Target, a bacterial acylphosphatase: MKRVRLLISGKVQGVWYRQSTLNKAREVGVTGTVKNLDDGRVEAEIQGSEAQVQSMINWCHTGPEHARVDHIDVEDLHLAHNETSFLIMR

Starting nanobody, numbered sequentially along the chain: QVQLVESGGGSVQAGGSLRLSCAASGSISSFYIVGWFRQAPGKEREGVAALTTRRDKTYYADSVKGRFTVSLDNAKNTVYLQMNSLKPEDTALYYCAAAKMALYNPLSPSYYQYWGQGTQVTVSA

Modelled complex:
């Protein structure tokens, strides 16, 4: 089990990025959160197996049709206990 | 097809230094991340250091922090590993590796897409 924070830069707000990430997270079977940051980035926290987390990162480089992803920073996090869903956060 | 070629390996005595180079046949800036890995006989391949090509963010294994430095020279299309204060425990075959996307763990060999053939580093007591 692995948890990471992603900081996603580019044209990633106002393009359905958060909802698309949620849909993909449910398909892959990861838990976590996604939110817009005030600086224009998207922040995601993703928890799952190493393969599930890497699959989410790979998708995040593409994102939804109108997104342009310029960079993704990855930070290792401690596991969250008892997390059972993936949520869009304010 | 992009190729990675390591060079700069050799034999040194403990306390010595070596500088490894990783040259890419294509543009090294086309990768998101370049990493250095090593494998000693009878051991699993382990991450040593890694660097993101666009933001110059670096990652180091605890065993090499303060002694090794990874860097990028875009003009020479080359990533370097400067290895100082070498110890016999650093003896291994050193590999350069790269990926075109961010990785869940830059120091894990999993999901690195491109690998060099390796250069031998031998540190005698």
């Amino acid at each position: 089990m692995k948890r990471v924070r992603l900081l996603i830069s580019g044209k990633v707000q106002g393009v359905w990025y958060r909802q698309s990430t949620l849909n993909k997270a449910r398909e892959v079977g990861v838990t976590g959160t996604v939110k817009n940051l005030d600086d224009g980035r998207v922040e995601a926290e993703i928890q799952g197996s190493e393969a599930q987390v890497q699959s989410m990162i790979n998708w995040c480089h593409t994102g939804p049709e109108h997104a342009r992803v310029d960079h993704i920073d990855v930070e290792d996090l401690h596991l969250a206990h008892n997390e059972t869903s993936f949520l869009i956060m304010r | 097809q992009v190729q990675l070629v390591e060079s700069g390996g050799g034999s040194v005595q403990a306390g010595g230094s070596l500088r490894l180079s990783c040259a890419a046949s294509g543009s090294i800036s086309s990768f998101y991340i370049v990493g250095w890995f090593r494998q000693a006989p009878g051991k699993e391949r382990e991450g040593v250091a890694a660097l993101t090509t666009r933001r110059d963010k670096t990652y180091y294994a605890d065993s090499v922090k303060g002694r090794f430095t990874v860097s990028l020279d875009n003009a020479k299309n080359t990533v370097y590993l400067q290895m100082n204060s070498l110890k016999p425990e650093d003896t291994a075959l050193y590999y350069c590796a790269a990926a075109k996307m961010a990785l869940y763990n830059p120091l894990s060999p999993s999901y690195y897409q491109y690998w060099g053939q390796g250069t031998q580093v031998t540190v005698s007591a």

All structures and binding outcomes here are computed, and none comes from an experiment.

## Mutant 1: L103Y

L103Y, in CDR3, sharply reduces predicted binding relative to the starting design, which serves as the reference. Leu103 only grazes target Gln54, Ile57 and Val74, yet with tyrosine the complex cannot be modelled reliably. The site may be too confined for an aromatic ring.

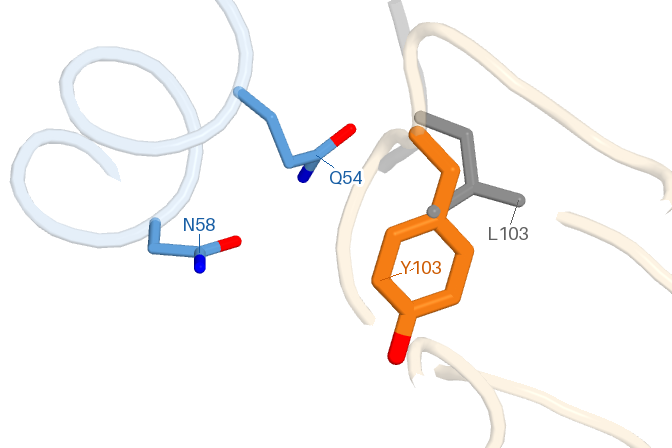
L103Y near target Gln54 and Asn58, with the old side chain gray, the new one orange and target residues blue. Throughout, dashed lines are the polar contacts of just the one model drawn; some don't hold up in repeat predictions, and the text doesn't count them.

## Mutant 2: L103V and Y104G

With L103V and Y104G, the modelled interaction gets much weaker. Tyr104 lies against target Lys2, Glu50 and Gln54 and hydrogen-bonds to Glu50. Glycine offers only backbone hydrogen bonds, to Lys2 and Gln54, while Val103 stays marginal. Losing the ring is a plausible cause, though the mutations are not separated.

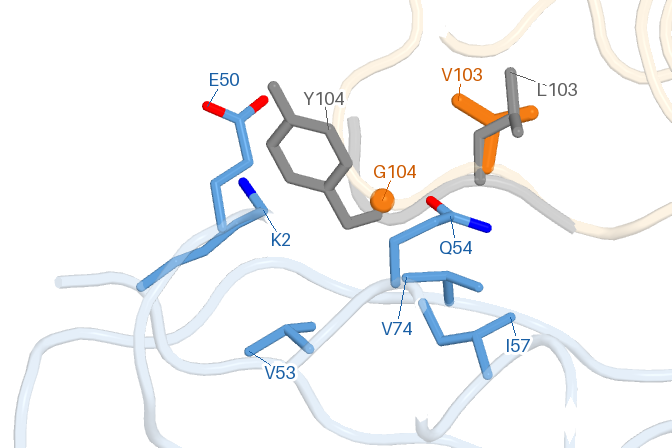
L103V and Y104G beside target Lys2, Glu50, Gln54 and Val74.

## Mutant 3: Y104R

Y104R reduces predicted binding. Arginine keeps the backbone hydrogen bond to target Gln54, reaches Val4, Val53 and Ile57, and forms salt bridges with Glu50 and Asp76. It also brings positive charge close to target Lys2. That repulsion and the missing ring may outweigh the new ion pairs.

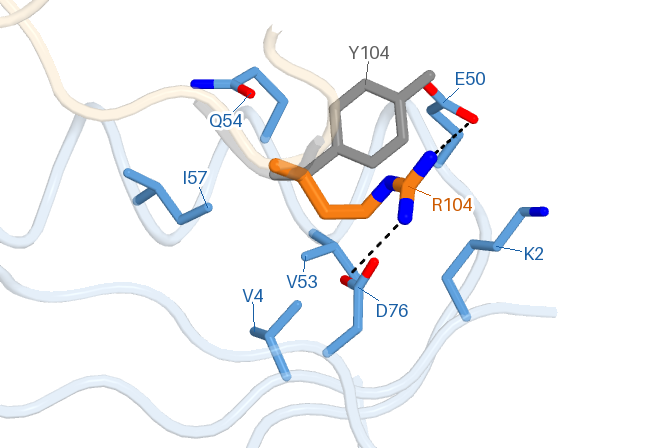
Y104R among target Lys2, Val4, Glu50 and Asp76.

## Mutant 4: Y32W

The modelled interaction gets stronger with Y32W in CDR1. Tyr32 rests on target His61 and His71 and hydrogen-bonds to the Asp70 backbone. Tryptophan instead bonds to the backbone of Ile72 and covers Val74, so the larger ring probably fits this strand better. Binder Arg55 also gains contact with target Asp73, and binder Met101 with Asn58. This mutant becomes the reference.

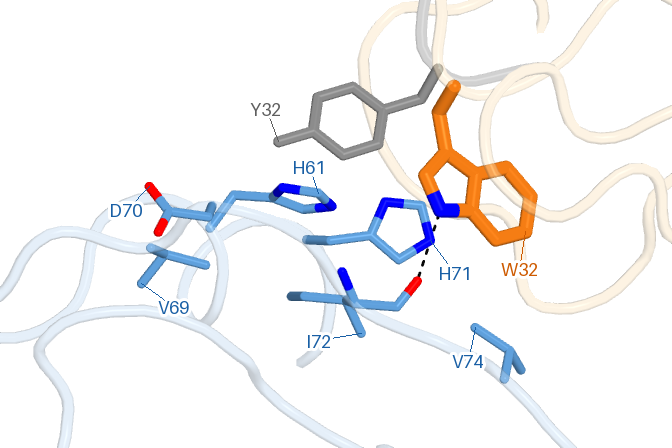
Y32W with target His61, Asp70, His71, Ile72 and Val74.

## Mutant 5: R54Y and Y59R

Predicted binding falls steeply with the CDR2 pair R54Y and Y59R. Tyr54 still touches target His71 but lacks the arginine's hydrogen bond to the Asp70 backbone. Position 59, which had brushed target Val74, makes no lasting contact. Binder Trp32 also shifts from target Ile72 and Val74 to His61 and His71. Either mutation could be responsible.

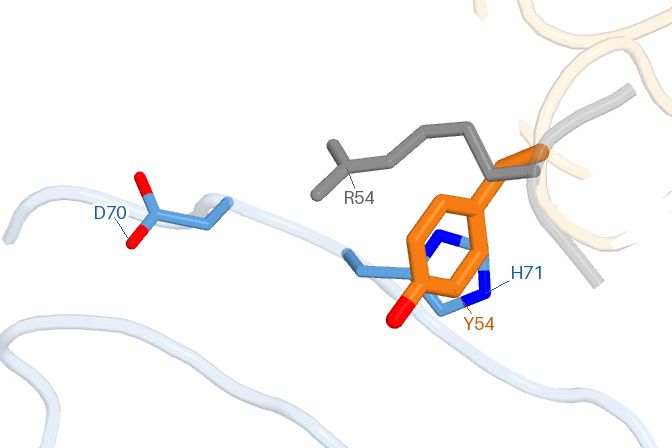
R54Y next to target Asp70 and His71.

## Mutant 6: Y104K

Y104K makes the modelled interaction much weaker. No dependable binding arrangement emerges to replace the tyrosine's contacts with target Lys2, Glu50 and Gln54. As with arginine, a flexible cation seems a poor substitute for a ring beside the target's lysine.

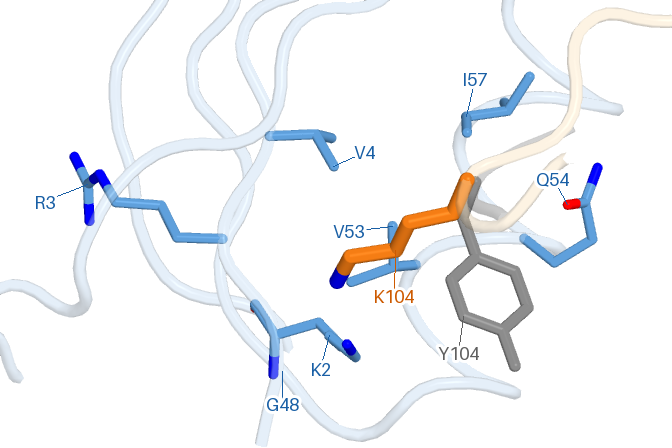
Y104K laid onto the earlier design's pose, near target Lys2, Val4, Val53 and Gln54.

## Mutant 7: M101I and L103P

Together, M101I and L103P greatly reduce predicted binding. Met101 lies along the target helix at Asn58 and His61, whereas the mutant has no trustworthy placement. Branched isoleucine and rigid proline could each distort CDR3, and their effects cannot be told apart.

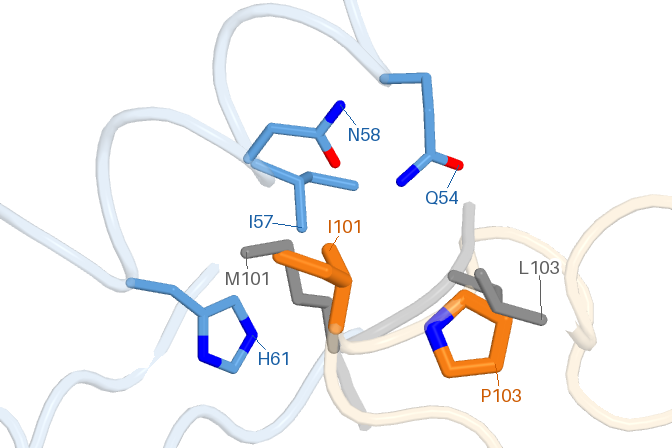
M101I and L103P facing target Gln54, Ile57, Asn58 and His61.

## Mutant 8: W32Y and M101F

Combining the reversion W32Y with M101F leaves the modelled interaction far weaker. Tyr32 keeps the bond to the target Ile72 backbone but trades Val74 for His71. Phe101 touches the same helix residues as methionine, while binder Tyr104 loses its hydrogen bond to target Glu50. Undoing the earlier gain probably contributes, so phenylalanine's share is unclear.

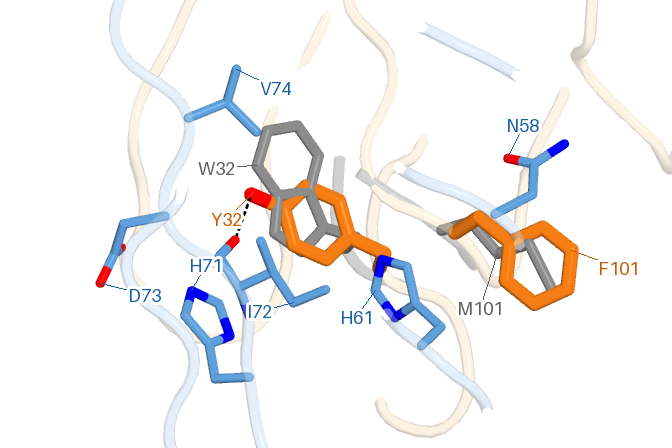
W32Y and M101F with target Asn58, His61, His71 and Val74.

## Mutant 9: R55K

Predicted binding is reduced by R55K in CDR2. Arg55 forms a salt bridge with target Asp73, and lysine touches that residue without forming one. Keeping the charge is apparently not enough, perhaps because reach and hydrogen-bond geometry differ.

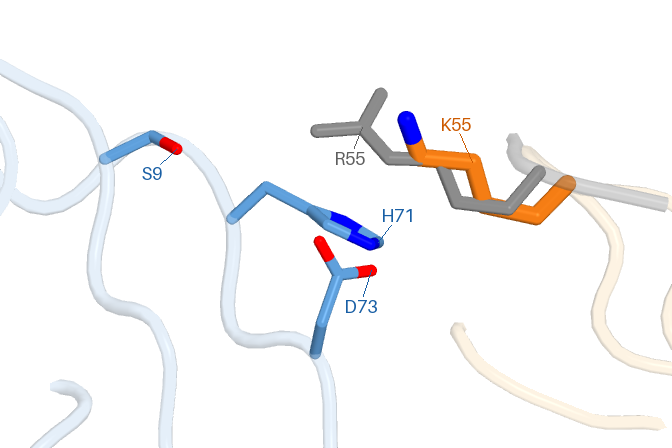
R55K near target Ser9, His71 and Asp73.

## Mutant 10: L103M

L103M weakens the modelled interaction. Methionine skims target Gln54, Ile57 and Val74 just as leucine does, so the contacts do not explain the loss.

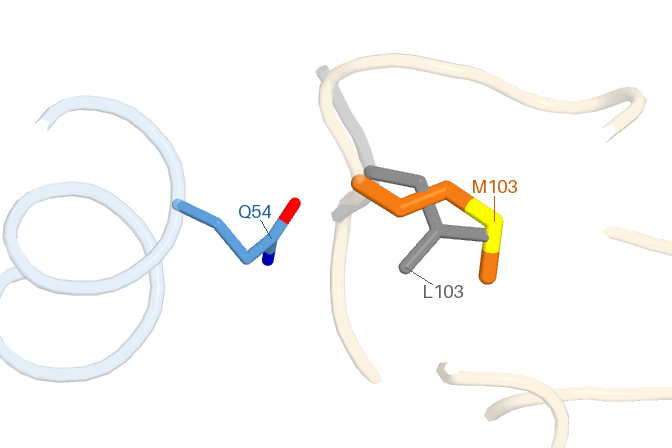
L103M beside target Gln54.

## Mutant 11: R55K and A102L

Pairing R55K with A102L cuts predicted binding severely. Lys55 does form a salt bridge with target Asp73 here. Leu102 keeps the alanine's backbone hydrogen bonds to target Gln54 and His61 and extends to Val74. Binder Trp32, however, leaves target Ile72 and Val74, and Tyr104 loses its bond to Glu50. Since R55K alone costs less, leucine probably adds to the loss by crowding the tryptophan.

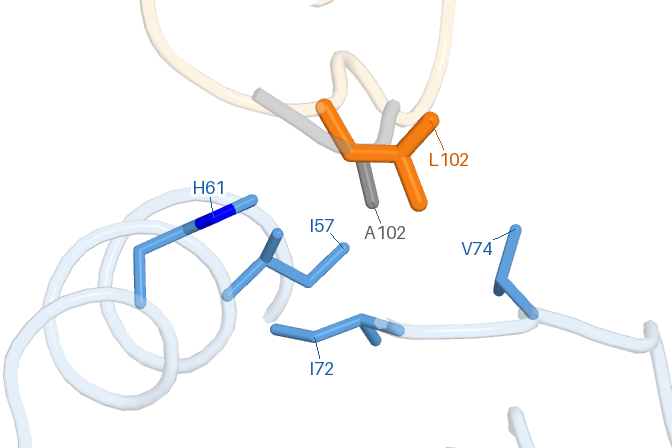
A102L among target Ile57, His61, Ile72 and Val74.

## Mutant 12: W32L

The modelled interaction gets much weaker with W32L, and the binder's position becomes uncertain. Leucine has neither the broad ring that covers target Val74 nor a side-chain donor for the Ile72 backbone. Hydrophobicity alone seems insufficient here.

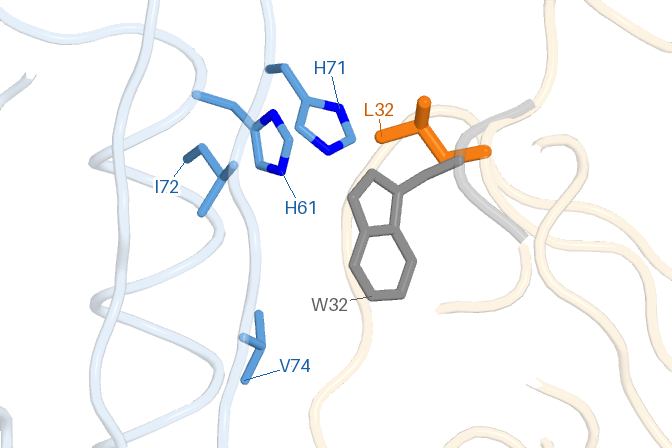
W32L near target His61, His71, Ile72 and Val74.

## Mutant 13: Y104W

Y104W brings a large drop in predicted binding. Tryptophan still lies against target Lys2, Glu50 and Gln54 but lacks the hydrogen bond to Glu50. Elsewhere, binder Trp32 loses target Val74, and binder Arg54 loses Asp70 and His71. The bulkier ring may shift the whole nanobody.

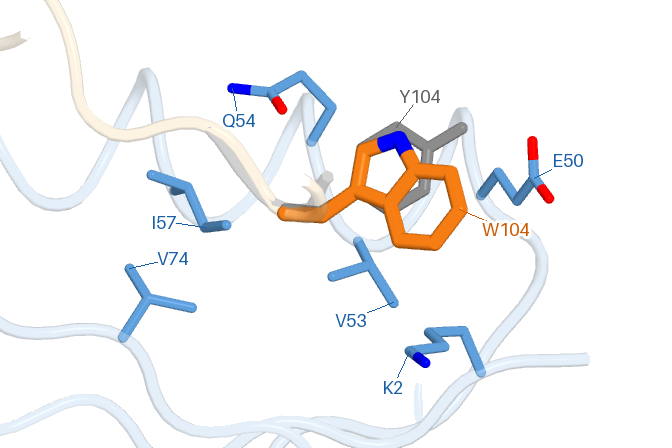
Y104W with target Lys2, Glu50, Val53 and Gln54.

## Mutant 14: Y59L and Y111R

With Y59L in CDR2 and Y111R in CDR3, predicted binding is greatly reduced. Tyr111 rests on target Gln54 and Tyr59 only grazes Val74, but without them no reliable complex is obtained. Either ring might support the interface or the loops behind it.

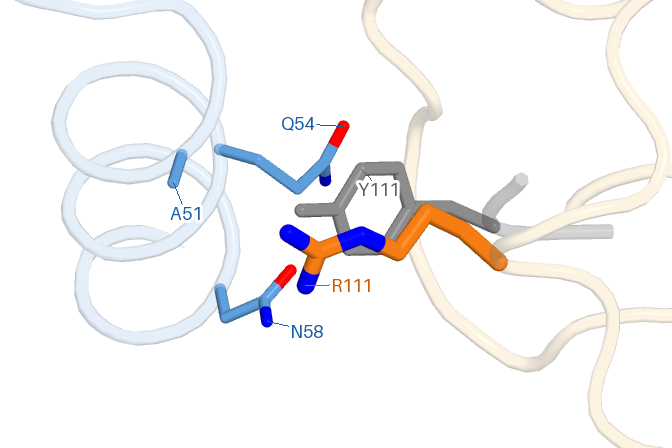
Y111R near target Ala51, Gln54 and Asn58.

## Mutant 15: R54S

R54S makes the modelled interaction weaker. Serine hydrogen-bonds to target His71 but gives up the arginine's packing there and its bond to the Asp70 backbone. Binder Arg55 also packs less against target Asp73. A short side chain probably covers this strand less well.

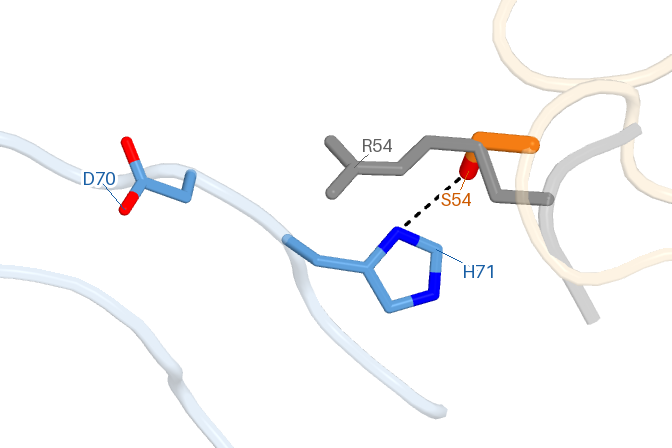
R54S beside target Asp70 and His71.

## Mutant 16: P106R

Predicted binding is improved by P106R in CDR3. Proline has no persistent contact, whereas arginine hydrogen-bonds to the target Val74 backbone and forms a salt bridge with Asp76. Binder Tyr104 gains target Val4 and Val53, and binder Asn105 takes over its hydrogen bond to Glu50. These gains seem to outweigh the lost links of binder Arg54 to Asp70 and Ala102 to Ile72. This mutant is the new reference, carrying Y32W and P106R.

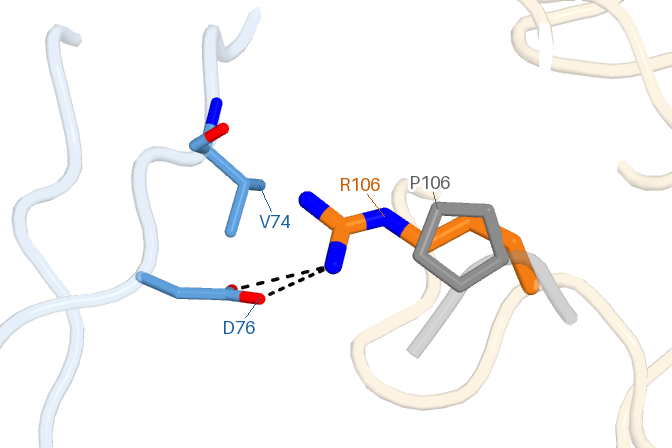
P106R with target Val74 and Asp76.

## Mutant 17: R55S and R106K

The modelled interaction gets weaker with R55S and R106K. Neither new residue holds a stable contact, so the salt bridges to target Asp73 and Asp76 disappear, along with the bond to the Val74 backbone. Lysine's charge does not reproduce the contacts of Arg106, though either mutation may account for the decline.

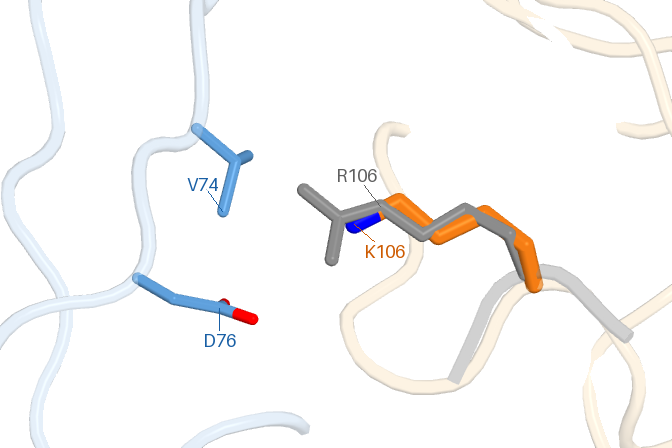
R106K near target Val74 and Asp76.

## Mutant 18: R55E and L103I

R55E with L103I improves predicted binding. Glu55 hydrogen-bonds to target His71 and lies against it and Asp73, despite sharing the aspartate's charge. Binder Lys57 now supplies the salt bridge to Asp73 and bonds to the Val74 backbone, which may offset that repulsion. Ile103 brushes target Gln54 as leucine did, and binder Met101 loses Asn58. Neither mutation can be credited alone, and both are kept.

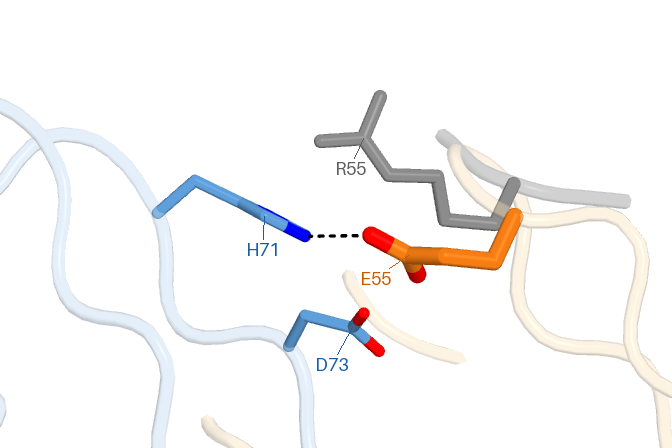
R55E beside target His71 and Asp73.

## What the target wants

The last mutant is the best overall, carrying Y32W, R55E, L103I and P106R. Its interface is modelled with confidence, and its predicted binding is much stronger than that of the starting design.

Final sequence: QVQLVESGGGSVQAGGSLRLSCAASGSISSFWIVGWFRQAPGKEREGVAALTTREDKTYYADSVKGRFTVSLDNAKNTVYLQMNSLKPEDTALYYCAAAKMAIYNRLSPSYYQYWGQGTQVTVSA

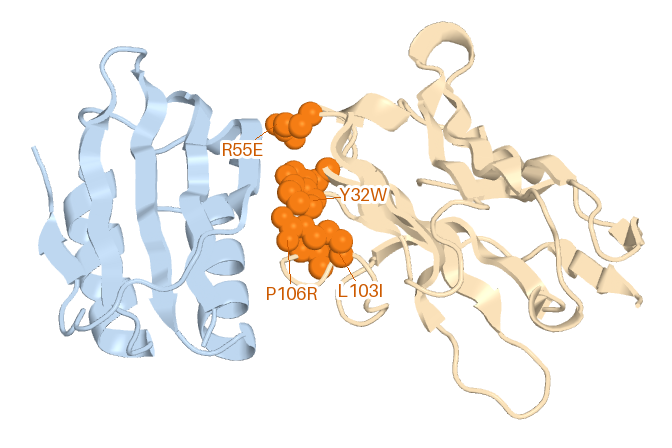
The final complex, with the target pale blue, the binder pale orange and side chains that differ from the start as orange spheres.

Along the target strand from Asp70 to Asp76, the predictions favor side chains that hydrogen-bond to exposed backbone while covering or pairing with nearby residues. Binder Trp32 does this at Ile72 and Val74, and Arg106 at Val74 and Asp76. A long Arg54 is preferred against target His71. Target Asp73 has a cationic partner in the best designs, but that can be binder Lys57, with Glu55 facing His71.

On the target helix, the predictions favor keeping binder Met101 against His61, a small Ala102 whose backbone bonds to Gln54 and His61, and Tyr111 against Gln54. Position 104 does best with tyrosine, spanning target Lys2, Val4, Glu50 and Val53, while binder Asn105 bonds to Glu50. Position 103 makes little contact yet appears to need leucine or isoleucine.

The predictions argue against a cation or a larger ring at binder position 104, leucine at 32, tyrosine or methionine at 103, and probably extra bulk at 102. They also caution against treating lysine as equivalent to arginine, or accepting a new local contact that displaces Trp32 from the target strand.